# Mutating a minibinder against a Bacteroidales thioesterase family protein

The surface covered by the binder centred on the target's C-terminal helix, where leucine and phenylalanine side chains formed a hydrophobic patch beside a strand and a pair of lysines. The target was a thioesterase family protein from a Bacteroidales bacterium, and the binder was a helical protein of 79 residues.

Target sequence: MKPSLTIDLHLEKKIKSEAKHSAMSYGSGLVDVFSTPAMVAHMEQTCNELLLEHMEETETSVGIEICVKHVKATPIGDYITCKAKITEIVKNKITFSVESYDSKGKIGEGIHKRAIINKELFLQGLKN

Starting binder sequence: GSLAEKYSEEELREKGENFFKLFEQMDGDTDFFARHGNPNAQRLAELVKANPERFRAMLEGDLEADPEIAEAFEAFFGQ

Co-folded model of the target and the binder:
Amino acid sequence: MKPSLTIDLHLEKKIKSEAKHSAMSYGSGLVDVFSTPAMVAHMEQTCNELLLEHMEETETSVGIEICVKHVKATPIGDYITCKAKITEIVKNKITFSVESYDSKGKIGEGIHKRAIINKELFLQGLKN
Amino acid sequence: GSLAEKYSEEELREKGENFFKLFEQMDGDTDFFARHGNPNAQRLAELVKANPERFRAMLEGDLEADPEIAEAFEAFFGQ
Repeated sequence: MKPSLTIDLHLEKKIKSEAKHSAMSYGSGLVDVFSTPAMVAHMEQTCNELLLEHMEETETSVGIEICVKHVKATPIGDYITCKAKITEIVKNKITFSVESYDSKGKIGEGIHKRAIINKELFLQGLKN
Repeated sequence: GSLAEKYSEEELREKGENFFKLFEQMDGDTDFFARHGNPNAQRLAELVKANPERFRAMLEGDLEADPEIAEAFEAFFGQ
């Protein structure tokens, strides 16, 4: 972990919702809207990208908790912005607040936790 | 088959040592092993958490010294 890893670091990541993000593509629904799994993936990607400049090359992060609400439907074709902020650092455990927005306002929010770990130990410790 | 048919003793000790190092880095969080491994990884991690010194001694000595740990070890690494 680099010394630049501090509380209140933040990142925004904007994507265009596409067919691959739809509830139909994930099998989680019958309507063509931005799915909850896609929102979660975008939130995790945003948190991981925030950490990239603050980790050593021998390190990686893994998700250990995601607890979010998806409160509004978004039509495919609209833009999604995730706002991630580091709210707590305890040892190698990083807590983020995450919020997602479409063109009309907030569509989801919650908490994500990641662990920064040694990349080689992770692969070797869980490899069969 | 048996793990001994698949791996040398040195390879099995290395697999166990890497598992233990990761267990320590995760502060003994056995749910981590379920999420990123499988139920067999969680079971092995639970046994390691109950007696870490016994697991380490097994790795340095007789890999079959504790039958319950040996069974969990084979269940996870023998998949």

All structures and changes in binding were computed, and none was checked by experiment.

In the starting model, binder Leu22, Phe32, Phe33, His36 and Phe76 gathered around target Phe122 and Leu126, while binder Asp27 formed salt bridges with target Lys91 and Lys93. Each variant was made from the parent sequence, meaning the best binder design up to that point.

## Variant 1

For leucine 22 to alanine with phenylalanine 77 to leucine, the model predicted impaired binding. Binder Leu22 had rested against target Phe122, Gly125 and Leu126, whereas Phe77 only grazed target Lys127. The variant had no reliable pose, but alanine plausibly left the hydrophobic patch underfilled.

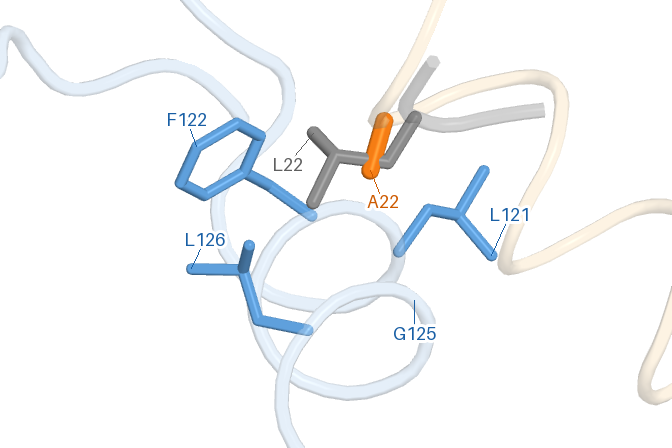
Leucine 22 to alanine, with the old side chain gray, the new one orange, and target Leu121, Phe122, Gly125 and Leu126 blue. In every panel, a dashed line is a polar contact in that particular model; a bond that most other predictions lack is treated as absent in the text.

## Variant 2

Once glutamine 25 to tryptophan and glutamine 79 to methionine were introduced, the binder was predicted to hold more loosely. The glutamines had hydrogen-bonded to the target's Asn118 backbone and Asn128, respectively. Losing these amides may have mattered, though the new contacts were uncertain.

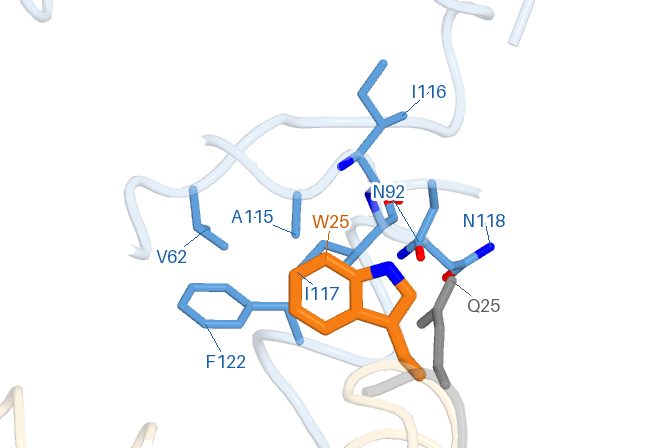
Glutamine 25 to tryptophan, overlaid on the parent pose near target Ile117 and Asn118.

## Variant 3

Relative to the parent sequence, asparagine 18 to aspartate with leucine 22 to valine was expected to bind worse. Binder Asn18 had hydrogen-bonded to target Gln124. Aspartate lacks a side-chain donor, and valine reaches less far than leucine, but no dependable pose supported either explanation.

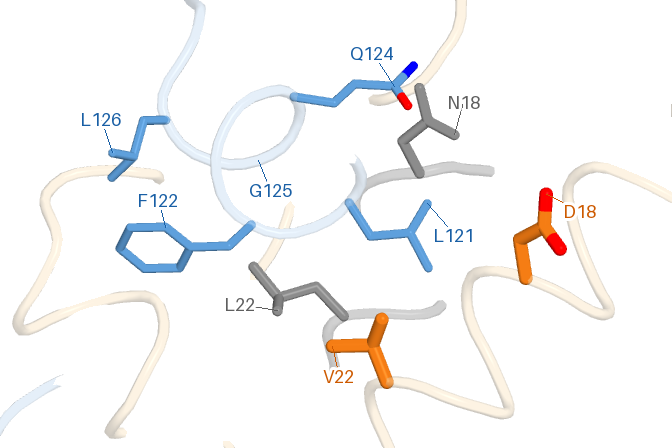
Leucine 22 to valine and asparagine 18 to aspartate beside target Phe122, Gln124 and Leu126.

## Variant 4

With phenylalanine 33 to arginine and glycine 37 to asparagine installed, the design was modelled as an inferior binder, with no settled placement. In binder helix 3, Phe33 had packed against target Leu126, which Gly37 only brushed. A charged arginine probably suited that nonpolar neighbour poorly.

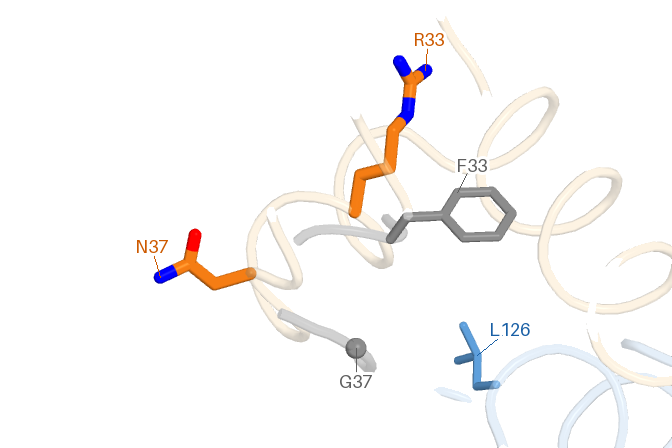
Phenylalanine 33 to arginine and glycine 37 to asparagine, overlaid on the parent pose near target Leu126.

## Variant 5

With asparagine 18 to tryptophan and aspartate 27 to tryptophan in place, predicted engagement of the target was worse. The pose was unresolved, but neutral tryptophan could not have reproduced the salt bridges from binder Asp27 to the target lysines.

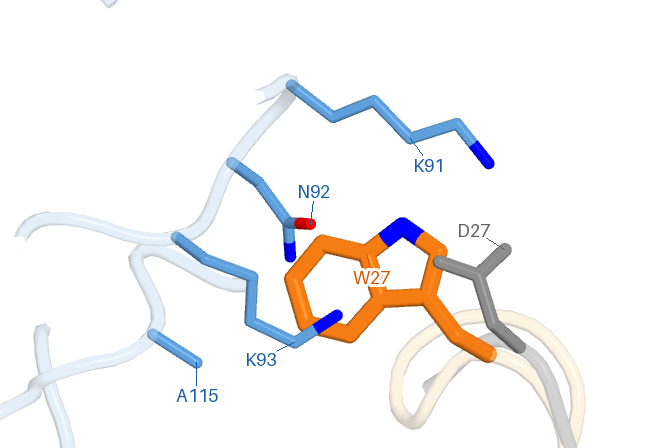
Aspartate 27 to tryptophan, overlaid on the parent pose near target Lys91 and Lys93.

## Variant 6

Checked in silico, asparagine 18 to serine, leucine 22 to tyrosine, arginine 35 to methionine and phenylalanine 77 to tryptophan together looked like a downgrade. Tyrosine may have crowded the target helix where binder Leu22 had fitted. Four mutations and an uncertain pose left the cause open.

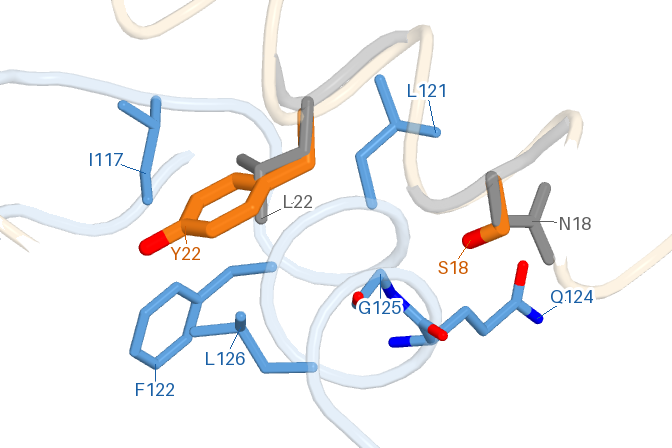
Leucine 22 to tyrosine and asparagine 18 to serine, overlaid on the parent pose near target Phe122 and Gln124.

## Variant 7

For glutamine 25 to valine with arginine 35 to glutamine, the model predicted greatly improved binding. Binder position 25 exchanged its contacts with target Ile117 and Asn118 for nonpolar packing against target Leu121. Binder Arg35 had scarcely reached target Ile64, but Gln35 lay against it and hydrogen-bonded to its backbone.

Elsewhere, binder Leu22 gained target Leu121, and binder Met26 gained target Ile117. Binder Asp29 took over the bridge to target Lys93 from Asp27, while Asn18 lost its hydrogen bond. A closer overall fit seemed likely, though neither mutation could be credited alone. This became the parent sequence.

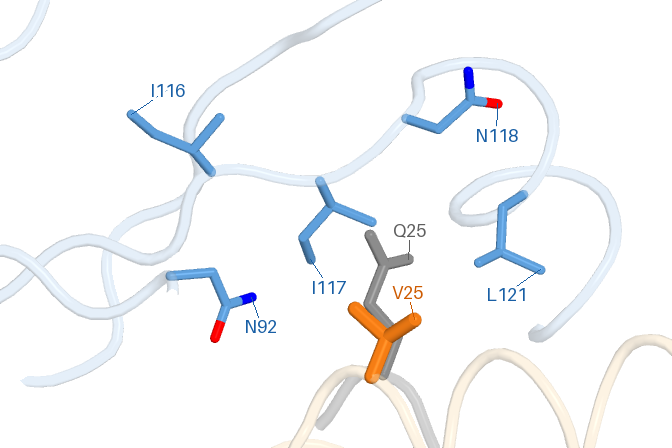
Glutamine 25 to valine beside target Ile117, Asn118 and Leu121.

## Variant 8

Once tyrosine 7 to phenylalanine, phenylalanine 19 to leucine, histidine 36 to lysine and glutamine 79 to asparagine were introduced, predicted binding was far looser. Binder His36 had contacted target Val62 and Phe122 and hydrogen-bonded to the Gly63 backbone. Flexible lysine perhaps replaced that ring poorly; no trustworthy pose emerged.

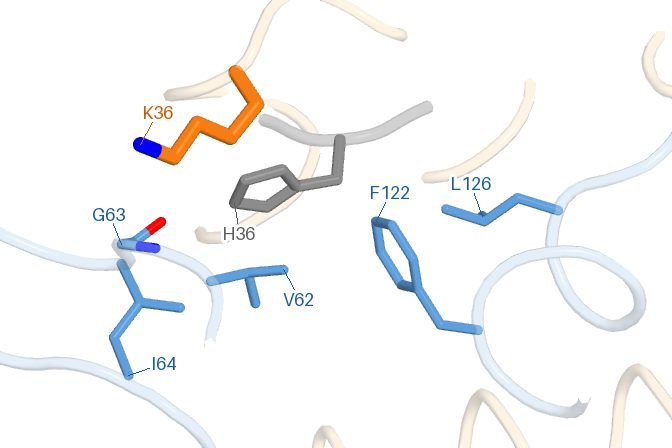
Histidine 36 to lysine, overlaid on the parent pose near target Val62, Gly63 and Phe122.

## Variant 9

Against the parent sequence, leucine 22 to tyrosine, methionine 26 to glutamine, aspartate 27 to tryptophan and glutamine 35 to isoleucine were expected to bind far worse. The binder docked differently: its Tyr22 hydrogen-bonded to target Glu59, and its Gln26 to the target Asn118 backbone. Binder Trp27 met target Leu121 instead of Lys91, and Ile35 found no steady partner. The new contacts apparently did not repay the lost ones.

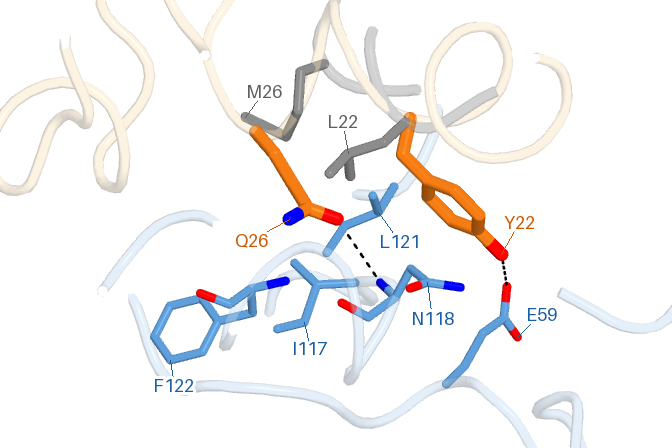
Leucine 22 to tyrosine and methionine 26 to glutamine near target Glu59 and Asn118, with the parent overlaid on the variant's pose.

## Variant 10

With alanine 34 to glycine and histidine 36 to tyrosine installed, the design was modelled as a far inferior binder and could not be placed reliably. Binder Ala34 had made no steady target contact, while His36 had sat against target Val62 and Phe122. These contacts did not explain the loss.

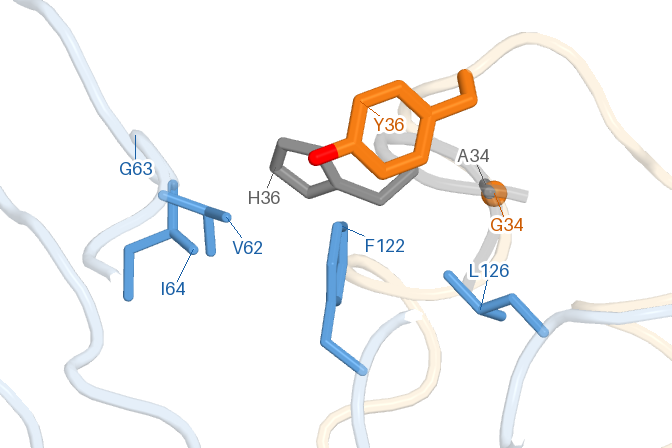
Histidine 36 to tyrosine and alanine 34 to glycine, overlaid on the parent pose near target Val62, Gly63 and Phe122.

## Variant 11

With phenylalanine 33 to aspartate, glutamine 35 to asparagine, phenylalanine 77 to tyrosine and glutamine 79 to glutamate in place, computed engagement was far worse. The geometry was doubtful, but a charge beside target Leu126 and a shorter amide facing target Ile64 were both plausible costs.

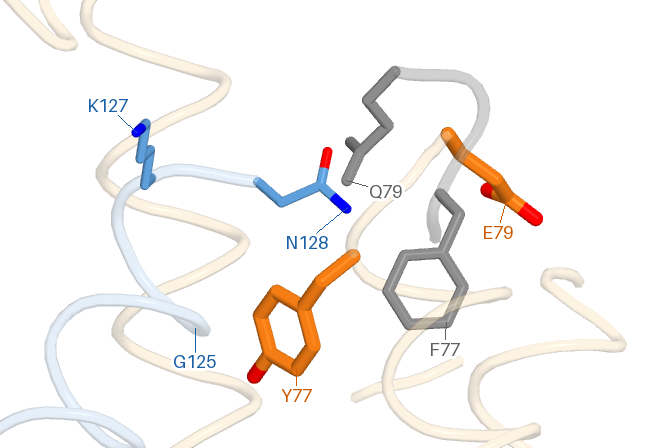
Phenylalanine 77 to tyrosine and glutamine 79 to glutamate beside target Lys127 and Asn128.

## Variant 12

Checked computationally, methionine 26 to asparagine with asparagine 38 to tryptophan looked like a large downgrade, without a clear pose. Binder Met26 had covered target Ala115 and Ile117, a nonpolar surface probably ill suited to a short amide. Binder Asn38 had only skimmed target Asn128.

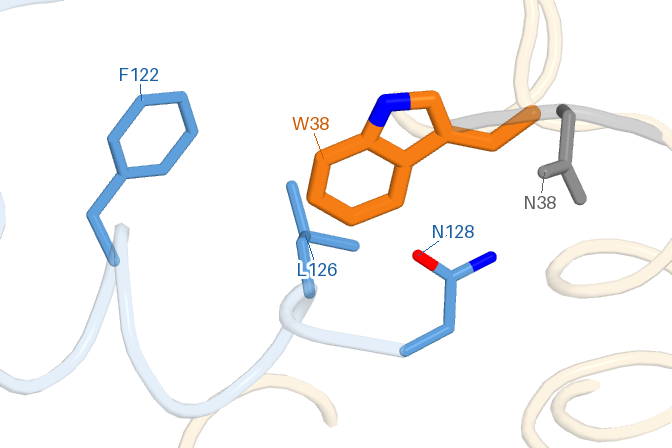
Asparagine 38 to tryptophan, overlaid on the parent pose near target Phe122, Leu126 and Asn128.

## Variant 13

For leucine 22 to phenylalanine with histidine 36 to phenylalanine, the model predicted severely impaired binding and no firm arrangement. Both original side chains had touched target Phe122. A ring may have been too bulky at binder position 22, and Phe36 offered no side-chain hydrogen bond to target Gly63.

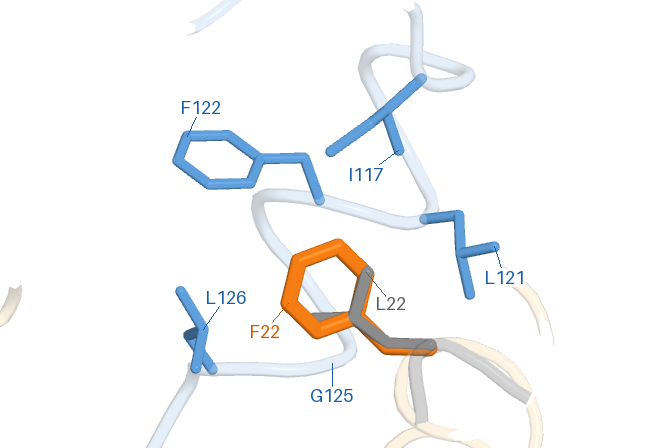
Leucine 22 to phenylalanine, overlaid on the parent pose near target Leu121, Phe122 and Leu126.

## Variant 14

Once phenylalanine 19 to tryptophan and valine 25 to alanine were introduced, the binder was predicted to hold far more loosely. Alanine may have fallen short of target Leu121, while tryptophan added bulk where binder Phe19 had grazed target Gly125. The pose was too uncertain to tell.

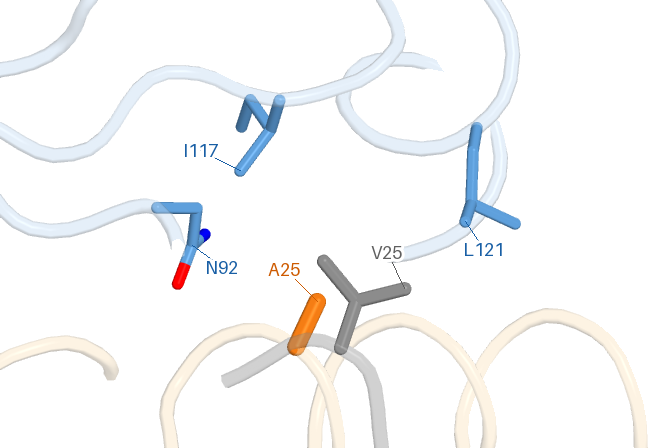
Valine 25 to alanine beside target Asn92, Ile117 and Leu121.

## Variant 15

Relative to the parent sequence, histidine 36 to tyrosine with isoleucine 69 to leucine was expected to bind better. Binder Tyr36 kept histidine's contacts, including the hydrogen bond, and added packing against target Gly63. Position 69 had no steady target contact before or after.

Binder Tyr7 and Lys15 gained hydrogen bonds to the backbones of target Asn128 and Lys127, while binder Gln35 lost its hydrogen bond and Leu22 lost target Phe122. The larger polar ring plausibly helped, although variant 10 showed that it was no guarantee. Both mutations were carried forward.

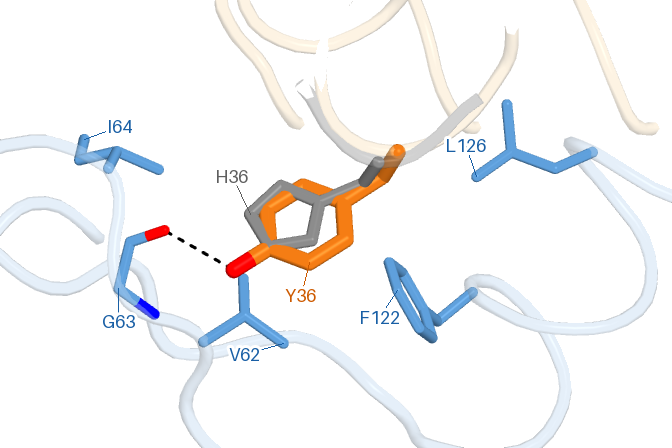
Histidine 36 to tyrosine beside target Val62, Gly63 and Phe122.

## Variant 16

With leucine 22 to isoleucine and phenylalanine 76 to tyrosine installed, the design was modelled as a far inferior binder. Ile22 kept the same target partners, but binder Tyr76 traded packing against target Leu126 for a hydrogen bond to its backbone. Among other shifts, binder Val25 moved from target Leu121 to Ile117, which binder Met26 no longer touched. Disturbed hydrophobic packing was a possible cause.

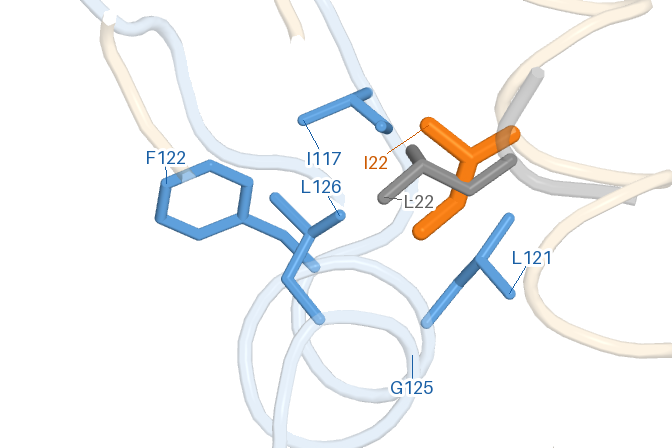
Leucine 22 to isoleucine beside target Leu121, Gly125 and Leu126.

## Variant 17

With phenylalanine 19 to glutamine and aspartate 29 to glutamate in place, predicted engagement was far worse, and the pose indeterminate. Glutamate's extra length may have strained the bridge to target Lys93. Binder Phe19 had hardly touched the target, but might have supported the binder's own fold.

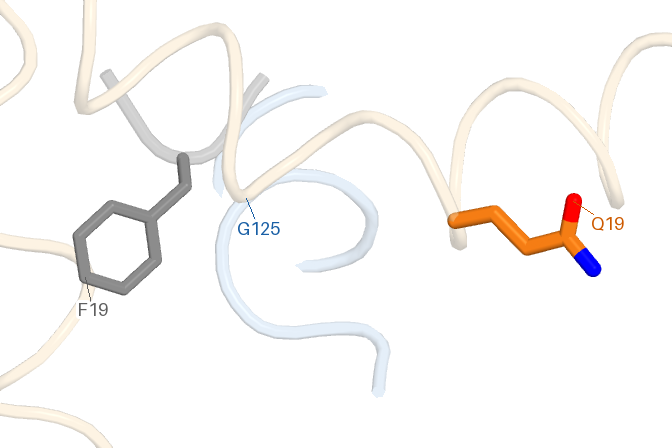
Phenylalanine 19 to glutamine, overlaid on the parent pose near target Gly125.

## Variant 18

Checked in silico, tyrosine 7 to glutamine, alanine 34 to glycine, asparagine 40 to aspartate and leucine 47 to valine together looked like an upgrade. None of the new residues steadily touched the target, and binder positions 7 and 15 lost their hydrogen bonds, so contacts did not explain the gain. Gly34 and Tyr36 had fared badly together in variant 10, suggesting that the surrounding sequence mattered. All four mutations entered the parent sequence.

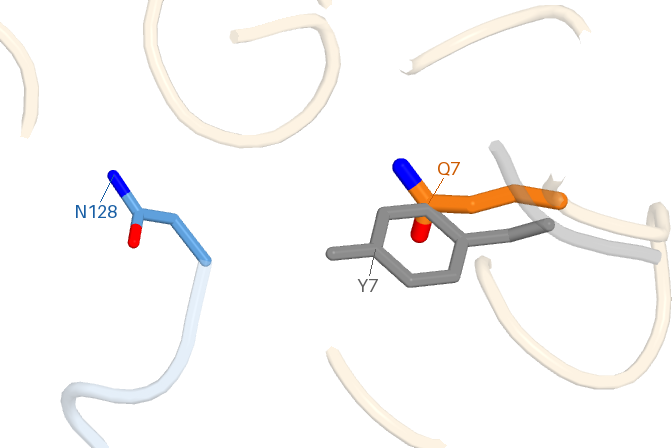
Tyrosine 7 to glutamine beside target Asn128.

## Variant 19

For asparagine 18 to leucine, phenylalanine 19 to asparagine, lysine 21 to tyrosine and phenylalanine 77 to tyrosine, the model predicted greatly impaired binding. Binder Asn18, Lys21 and Phe77 had leaned on target Gln124, Leu121 and Asn128, respectively. Without a credible pose, the loss could not be traced to any one contact.

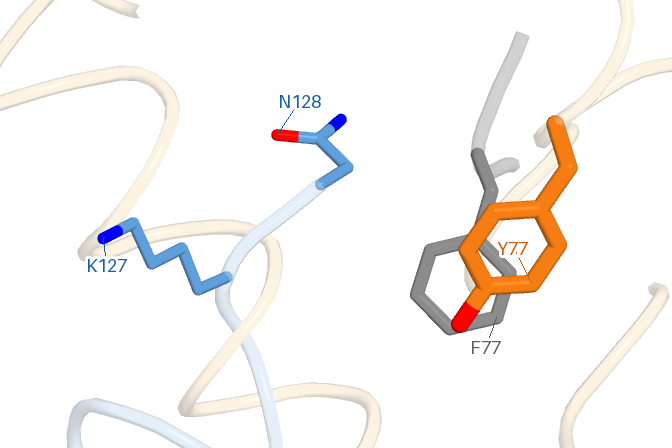
Phenylalanine 77 to tyrosine, overlaid on the parent pose near target Lys127 and Asn128.

## What the predictions favored

Variant 18 was the best design, predicted to bind far better than the start. It carried the mutations of variants 7, 15 and 18, and its interface was confidently modelled.

Final binder sequence: GSLAEKQSEEELREKGENFFKLFEVMDGDTDFFGQYGNPDAQRLAEVVKANPERFRAMLEGDLEADPELAEAFEAFFGQ

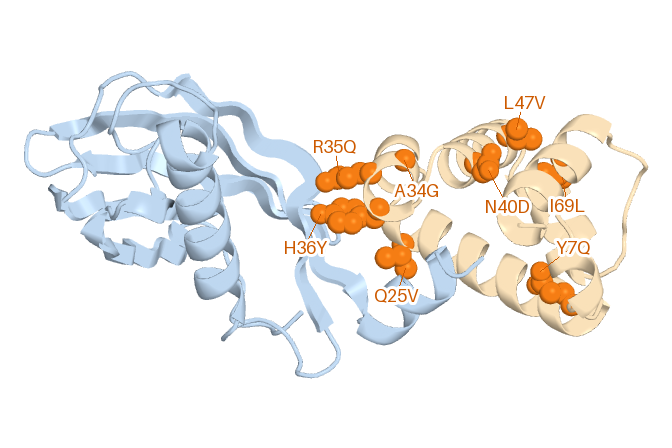
The final complex, with the target pale blue, the binder pale orange, and side chains differing from the start as orange spheres.

The predictions favored hydrophobic cover for target Leu121, Phe122 and Leu126, supplied by aliphatic Leu22 and Val25 and aromatic Phe32, Phe33 and Phe76 on the binder. Binder Met26 extended this cover to target Ala115 and Ile117. Polar contacts flanked the patch: binder Asp27 and Asp29 paired with target Lys91 and Lys93, and binder Gln35 and Tyr36 both hydrogen-bonded to the target Gly63 backbone in the final model. Position 36 appeared to suit a ring that could both pack and hydrogen-bond.

The predictions disfavored every variant that replaced binder Leu22 or Phe19, put a charge at 33, placed an amide at 26, or removed the acid at 27. Because mutations always came in combinations, these were inferred preferences, and none was an isolated effect.